The target is a TorD/DmsD family molecular chaperone from Shewanella.

Target sequence: MSSRNELLELSGAMFNILSEIFYTAPSESKLNTISETLEEWPLFSGSPEKLIASINQSLNNDTPDEISADFHKLFIGPGKKLVYPWGSCYTDQQALLFGESTKKWEQFCLTTEIVITPKSYEPTDHFALIFSAISAILLSENTEEEKSELLEIILSNHFNDWGVALLQSVKDKACTSYYSATASLALNLIDFWNVEFKKNAGTSK

Starting minibinder sequence: MKFKKIYVNQGSFLELYYFLLKAYALYRKKKKAKDARKLLFFVEELAKKNSKYKIVYRKILRLYREINK

Structure prediction before any mutation:
């Protein structure tokens, strides 16, 4: 039995773990910490046990270098990325960086006092940075109502139109189940909250 | 509406999020309440040494108090 506040706090931790996985290539020590952390992955979003088992198979069977190589093929290069991680690549005609998705997201962050400092010069509508922002909001001292409202706005206005497709591409194009099953964990968490917000929209009258 | 500034920390604190998830997991298993208390004490000691643990410590403390009412 889980309260709304509990689900929001658990989700804050889950979004941060997902951000850690998707934002940078892993070191061996990071992979060990992630393995331990996934043992405690909450069960409220889908049926994660098979996905976690699949991730653990990858952690046992793929070397850290193979997992890092998959990260680079997916998000870095060389050459074309298999999955462009910025929202503007999906919302703008020429897949331009710093496009309309970026401007809209950065204006939202400015208005709501959310400060993002990326590791390098890049647009802040990187899906992993959006996850990190969600985590910071959910683990903040804001009220349960404020957290719910901000999460709903972020998903509906700044993520769902392109981020679900992005995660499906990671799931389909990853060479390791570490990345493909983690993308499925992320999709389950996103879907959980989208369904929750649709329930509230139907009952708020 | 006035919002308080939220700094999105890009530094890795996977350990903090592990402790939070573990606290919730132990809470849901009644016979693990003593392990949840041990975890709370451990995170308290970390928070005395480094303020970055204070937020997670406060969340785990609140959870522990709610469990033990």
């Amino acid at each position: 039995m889980s309260s709304r506040n509990e689900l929001l706090e658990l989700s804050g931790a889950m979004f941060n773990i997902l951000s850690e996985i998707f934002y940078t290539a892993p070191s061996e020590s990071k992979l060990n910490t992630i393995s331990e952390t996934l043992e405690e992955w909450p069960l409220f979003s889908g049926s994660p046990e098979k996905l976690i088992a699949s991730i653990n198979q990858s952690l046992n069977n793929d070397t850290p270098d193979e997992i890092s190589a998959d990260f680079h093929k997916l998000f870095i290069g060389p050459g074309k990325k298999l999955v462009y991680p910025w929202g503007s690549c999906y919302t703008d005609q020429q897949a331009l960086l710093f496009g309309e998705s970026t401007k809209k997201w950065e204006q939202f962050c400015l208005t709501t006092e959310i400060v993002i400092t990326p590791k390098s010069y890049e647009p802040t509508d990187h899906f992993a940075l959006i996850f990190s922002a969600i985590s910071a909001i959910l683990l903040s001292e804001n009220t349960e109502e404020e957290k719910s409202e901000l999460l709903e706005i972020i998903l509906s206005n700044h993520f769902n139109d392109w981020g679900v497709a992005l995660l499906q591409s990671v799931k389909d194009k990853a060479c390791t189940s570490y990345y493909s099953a983690t993308a499925s964990l992320a999709l389950n968490l996103i879907d959980f909250w989208n369904v929750e917000f649709k329930k509230n929209a139907g009952t708020s009258k | 509406m006035k919002f308080k500034k939220i700094y999105v920390n890009q530094g890795s604190f996977l350990e903090l999020y592990y402790f939070l998830l573990k606290a919730y997991a132990l809470y849901r298993k009644k016979k693990k309440a003593k392990d949840a208390r041990k975890l709370l004490f451990f995170v308290e000691e970390l928070a005395k040494k480094n303020s970055k643990y204070k937020i997670v410590y406060r969340k785990i403390l609140r959870l522990y108090r709610e469990i033990n009412k």

All structures and effects on binding described here were computed, not measured.

Trial 1 introduced R28M and R62K into the starting binder, and predicted binding was weaker. The arginines had formed salt bridges with the target's E6 and E9, respectively. Methionine only grazed target S2 and L10, and lysine, though still positive, found no stable partner. Losing the two bridges was the likely cost, and the start remained the running best.

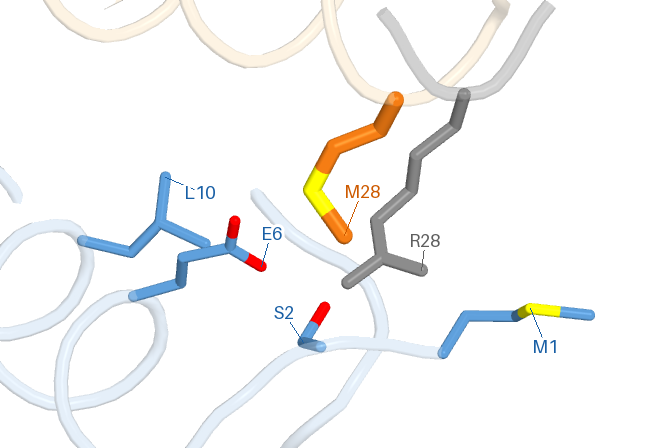
R28M is shown near target S2, E6 and L10, with the old side chain gray, the new one orange and target residues blue. These views use one predicted model apiece and draw its polar contacts as dashes; a bond that most other predictions lack is treated as absent in the text.

Trial 2 combined Y7L, L21P, Y24L and R62H and ranked far worse. The variant could not be placed reliably on the target. Binder L21 had rested against target A13, E40 and P42, and binder Y24 had hydrogen-bonded to target E9. Proline lacks a backbone NH and may have disrupted the first helix, which carried both residues, although its effect was not isolated.

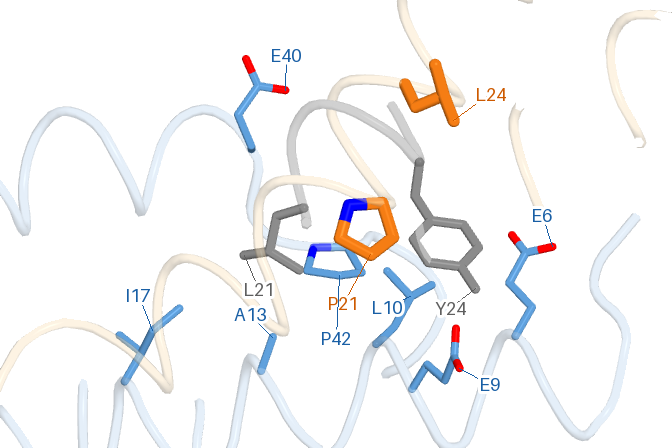
L21P and Y24L are laid onto the earlier pose, beside target E6, E9, L10, A13, E40 and P42.

With V8F, S12F, Y18K and K59R in trial 3, computed binding went down. Binder V8 had paired its backbone with target V115. Phenylalanine still packed there, but that hydrogen bond disappeared, as did the one between binder I6 and target E113, suggesting that the ring displaced this extended segment. S12F also gave up a hydrogen bond to target E20, whereas Y18K gained a salt bridge to target E36 and K59R kept the one to target E9.

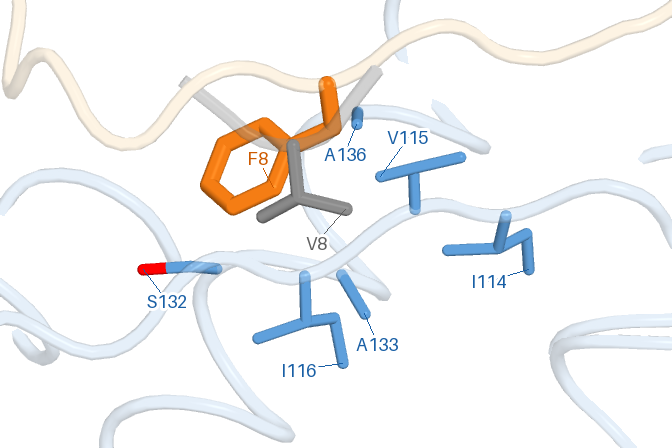
V8F is shown among target V115, I116, S132, A133 and A136.

Trial 4, I6E with R62Q, was predicted to be damaging. Glutamate preserved the backbone bonds to target E113 and V115 but lost isoleucine's packing against A136 and I137, a nonpolar patch ill suited to a charge. Glutamine lost the salt bridge to target E9. Either loss could have contributed.

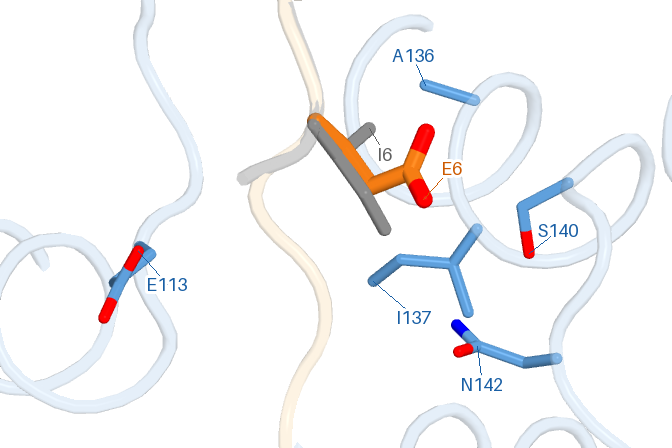
I6E is shown with target E113, A136, I137 and S140.

Trial 5 made Q10V and Y17N, and predicted binding was stronger. Where glutamine had only brushed the surface, valine settled against target Y23 and L129. Asparagine stayed in contact with target A13 and N16 and added a hydrogen bond to the latter, while binder V8 gained a backbone bond to target T117. Both nonpolar packing and a matched polar partner may have helped, and this became the running best.

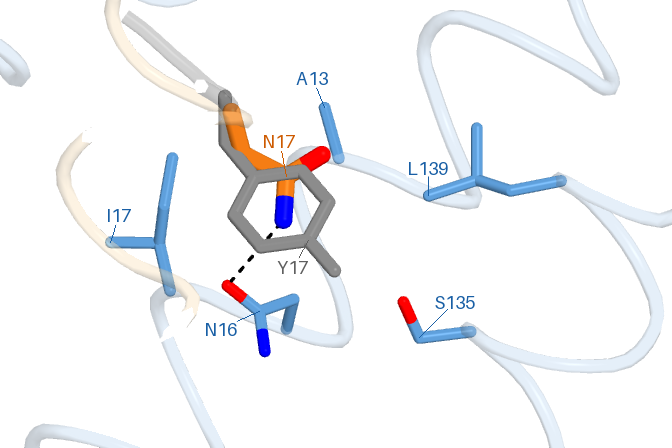
Y17N is shown beside target A13, N16, I17 and L139.

Adding F42Y and I55N in trial 6 was predicted to be advantageous. In the binder's third helix, isoleucine had scarcely reached target L139, whereas asparagine hydrogen-bonded to its backbone. Position 42, in the second helix, made no lasting target contact with either side chain. That made I55N the more plausible contributor, though the two were not separated. Both were carried forward.

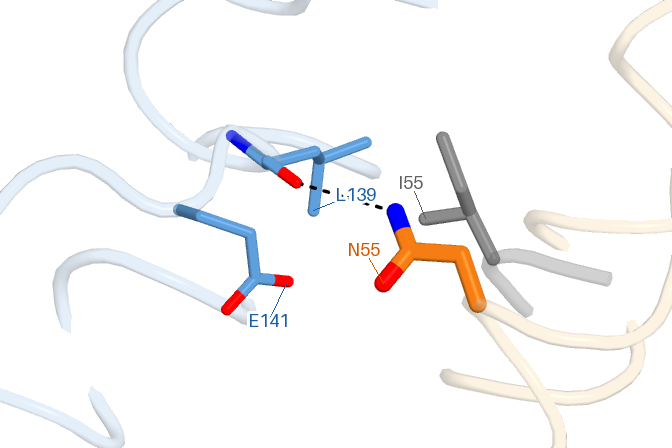
I55N is shown next to target L139 and E141.

Trial 7 tried N17T and K22M, which ranked worse than the new running best. Threonine retained the hydrogen bond to target N16, but methionine largely withdrew from target E40, an acidic neighbor better suited to lysine. The backbone bond from binder F13 to target E20 was also lost, so the cost may have been spread over several sites.

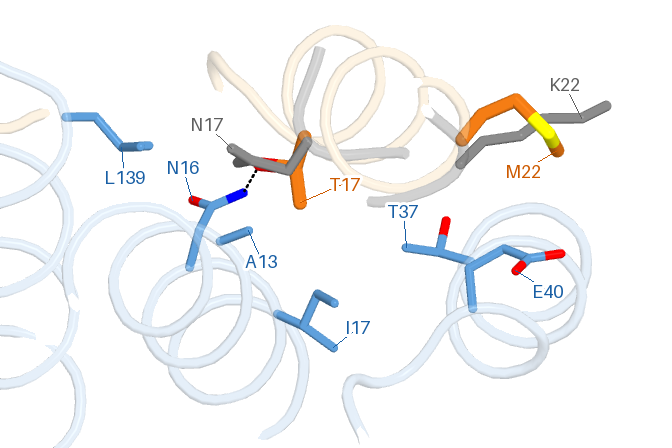
N17T and K22M are shown with target A13, N16, I17 and E40.

In trial 8, L14M and L20I sent computed binding down. Both sat in the first helix. Methionine kept leucine's contacts with target I17, E20, T33 and I34 but not K30, and position 20 shifted from target E9 to A13 and L139. Binder F13 again lost its bond to target E20, although neighboring loop residues gained hydrogen bonds. These exchanges did not clearly explain the result.

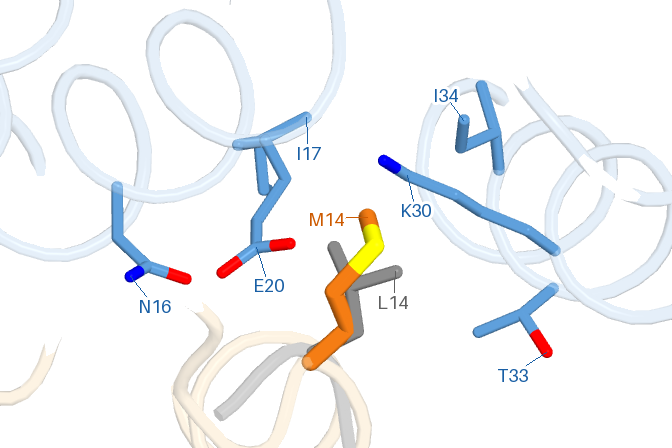
L14M is shown among target I17, E20, K30, T33 and I34.

F13H and Y18N, in trial 9, were predicted to be tolerated, leaving the ranking about level and the running best unchanged. Position 13 bonded to target E20 through its backbone, which histidine could do equally well. Asparagine at 18 kept the contacts with target E36 and T37 and added a hydrogen bond to E36. Neither original ring appeared essential.

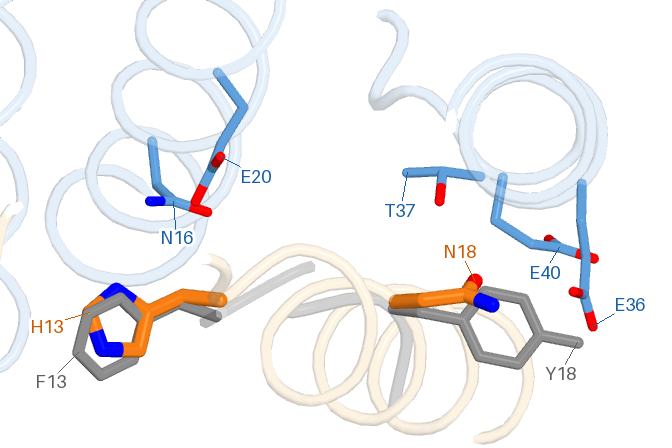
Y18N and F13H are shown with target E20, E36 and T37.

Trial 10 paired V10E with L20I, and predicted binding was weaker. Glutamate abandoned valine's contact with target Y23 and only skimmed T117, while binder K5 and V8 stopped packing against target V115. Isoleucine shifted as it had in trial 8. A charge probably fitted poorly at position 10, but L20I, common to both variants, could have shared the blame.

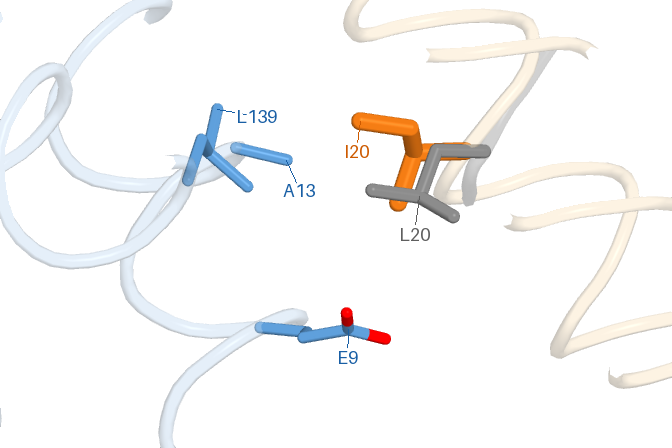
L20I is shown near target E9, A13 and L139.

Trial 11 brought in V10F, G11Y, N17H and K59H, and computed binding went down sharply. Phenylalanine still reached target Y23, histidine 17 still bonded to target N16, and histidine 59 exchanged the salt bridge to target E9 for a hydrogen bond. Binder V8, L20 and K22 lost some packing, but the contacts hardly accounted for so large a drop. Perhaps the loop needed glycine's backbone freedom, since tyrosine added bulk without engaging the target.

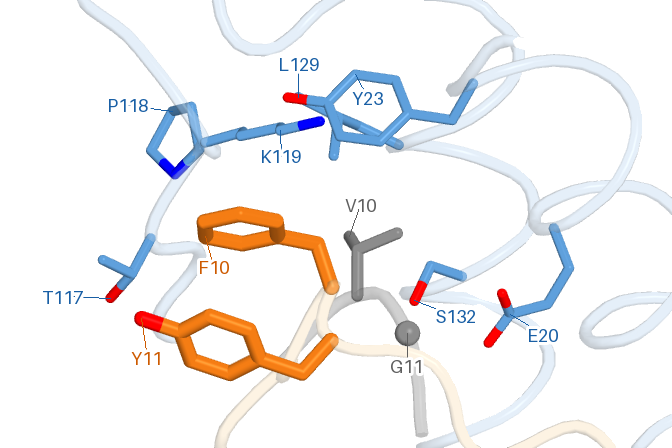
V10F and G11Y are shown with target E20, Y23, K119 and L129.

Trial 12, comprising K5R, F13L, V56I and K59I, ranked better. Arginine formed a salt bridge with target E113, and leucine preserved the backbone bond to target E20. Isoleucine 59 surrendered lysine's polar bonds but stayed against target E9 and L139, while binder I56 and L20 both gained contact with that leucine. A fuller hydrophobic cluster around target L139 may, with the new bridge, have outweighed the losses. All four mutations entered the running best.

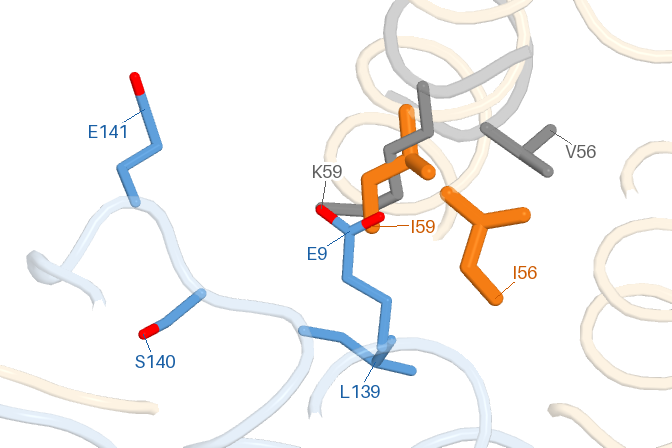
K59I and V56I are shown beside target E9, L139, S140 and E141.

A25R and R58K followed in trial 13 and were predicted to be damaging. Each made a new salt bridge, to target E40 and E141 respectively. However, binder R58 had hydrogen-bonded to the backbone of target L139 and S140, and lysine, lacking the broad guanidinium group, did not. Binder N55 also lost its packing against target L139. Those interactions apparently mattered more than the added charge pairs.

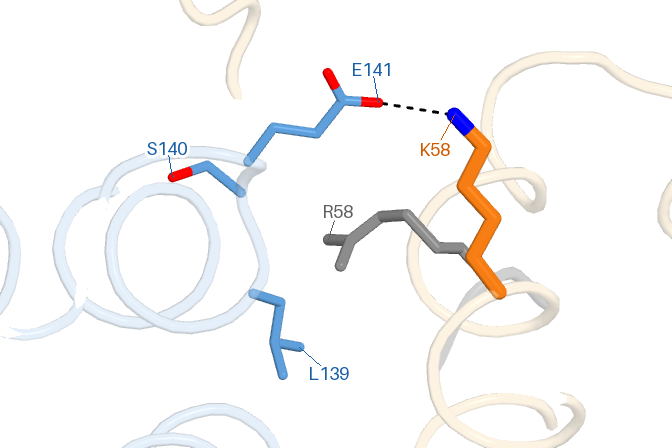
R58K is shown against target L139, S140 and E141.

Trial 14 combined A25R with Y18M, and predicted binding was essentially unchanged. Arginine again bridged to target E40, while methionine covered target E36 and T37 as tyrosine had and also reached T33. The comparison pointed to R58K as the likelier culprit in trial 13. Neither mutation was kept.

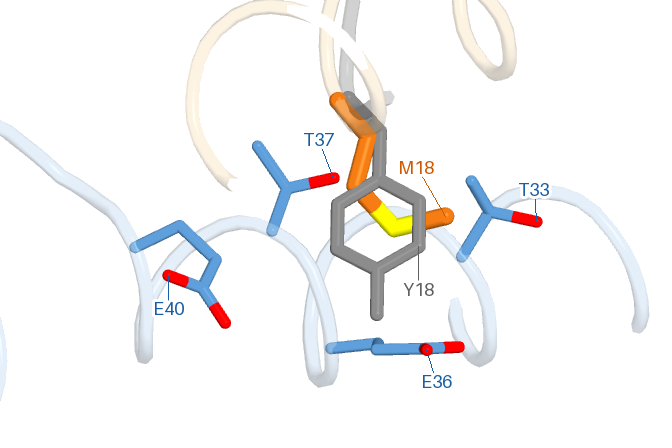
Y18M is shown with target T33, E36, T37 and E40.

With F3I, V10M, A25P and R62L, trial 15 ranked far worse. The new residues at 3 and 10 retained their target partners and added others. Leucine 62, however, lost the salt bridge to target E9, and proline again fell within the first helix, where binder L14 lost its backbone bond to target E20 and binder L20 left target A13. Helix distortion and the missing bridge were reasonable suspects.

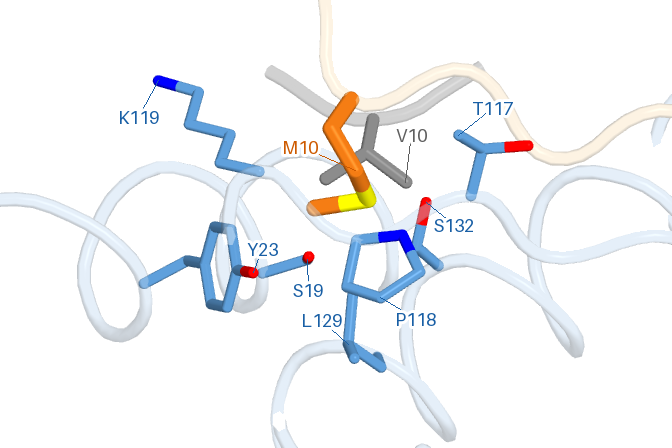
V10M is shown among target Y23, K119, L129 and S132.

Trial 16 tested Y18M with R28K, and computed binding stayed about the same. Methionine packed as before. Lysine kept the salt bridge to target E6 and added a hydrogen bond to target S2, suggesting that either positive side chain could serve at 28. The running best was retained.

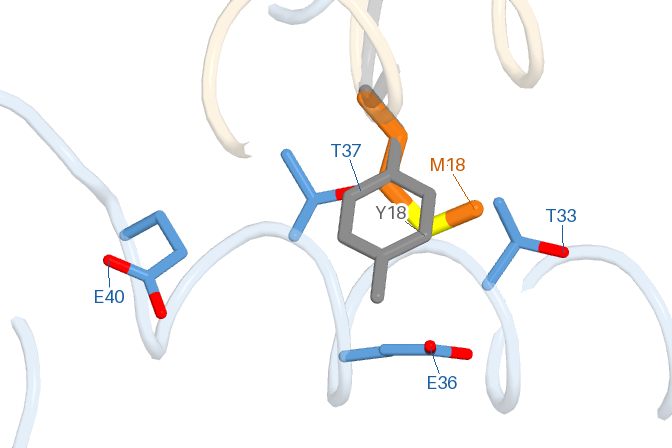
Y18M is shown alongside target T33, E36, T37 and E40.

The best design overall came from trial 12 and carried K5R, Q10V, F13L, Y17N, F42Y, I55N, V56I and K59I. It ranked far better than the start, with a confidently predicted interface.

Final sequence: MKFKRIYVNVGSLLELNYFLLKAYALYRKKKKAKDARKLLFYVEELAKKNSKYKNIYRIILRLYREINK

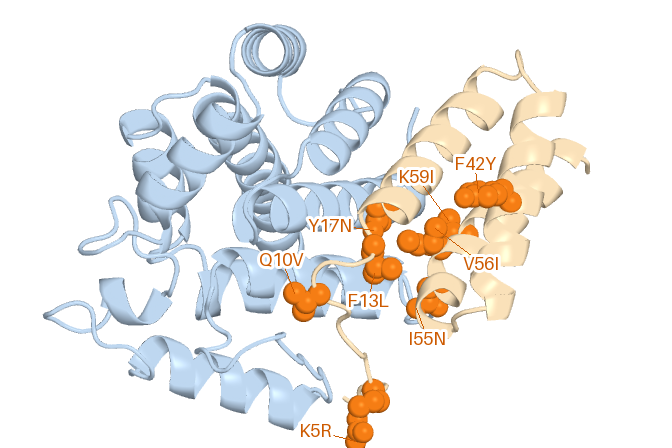
The final complex is shown with the target pale blue, the binder pale orange and side chains differing from the start as orange spheres.

The predictions favored a binder whose N-terminal segment paired its backbone with target E113 and V115, with compact hydrophobic side chains at binder positions 6, 8 and 10. In the first helix, they favored leucines at 14, 20 and 21, asparagine at 17 facing target N16, tyrosine at 24 bonding to target E9, and a positive charge at 28 for target E6. In the third helix, binder N55, I56 and I59 gathered around target L139, R58 held the adjacent target backbone, and R62 paired with target E9. Binder positions 13 and 18 were permissive, and extra salt bridges brought no dependable gain.

Because mutations always came in groups, these preferences remained inferences. The predictions argued against proline in the first helix, acidic residues at 6 or 10, bulky rings in the loop from 8 to 12, and replacing arginine at 58 or 62.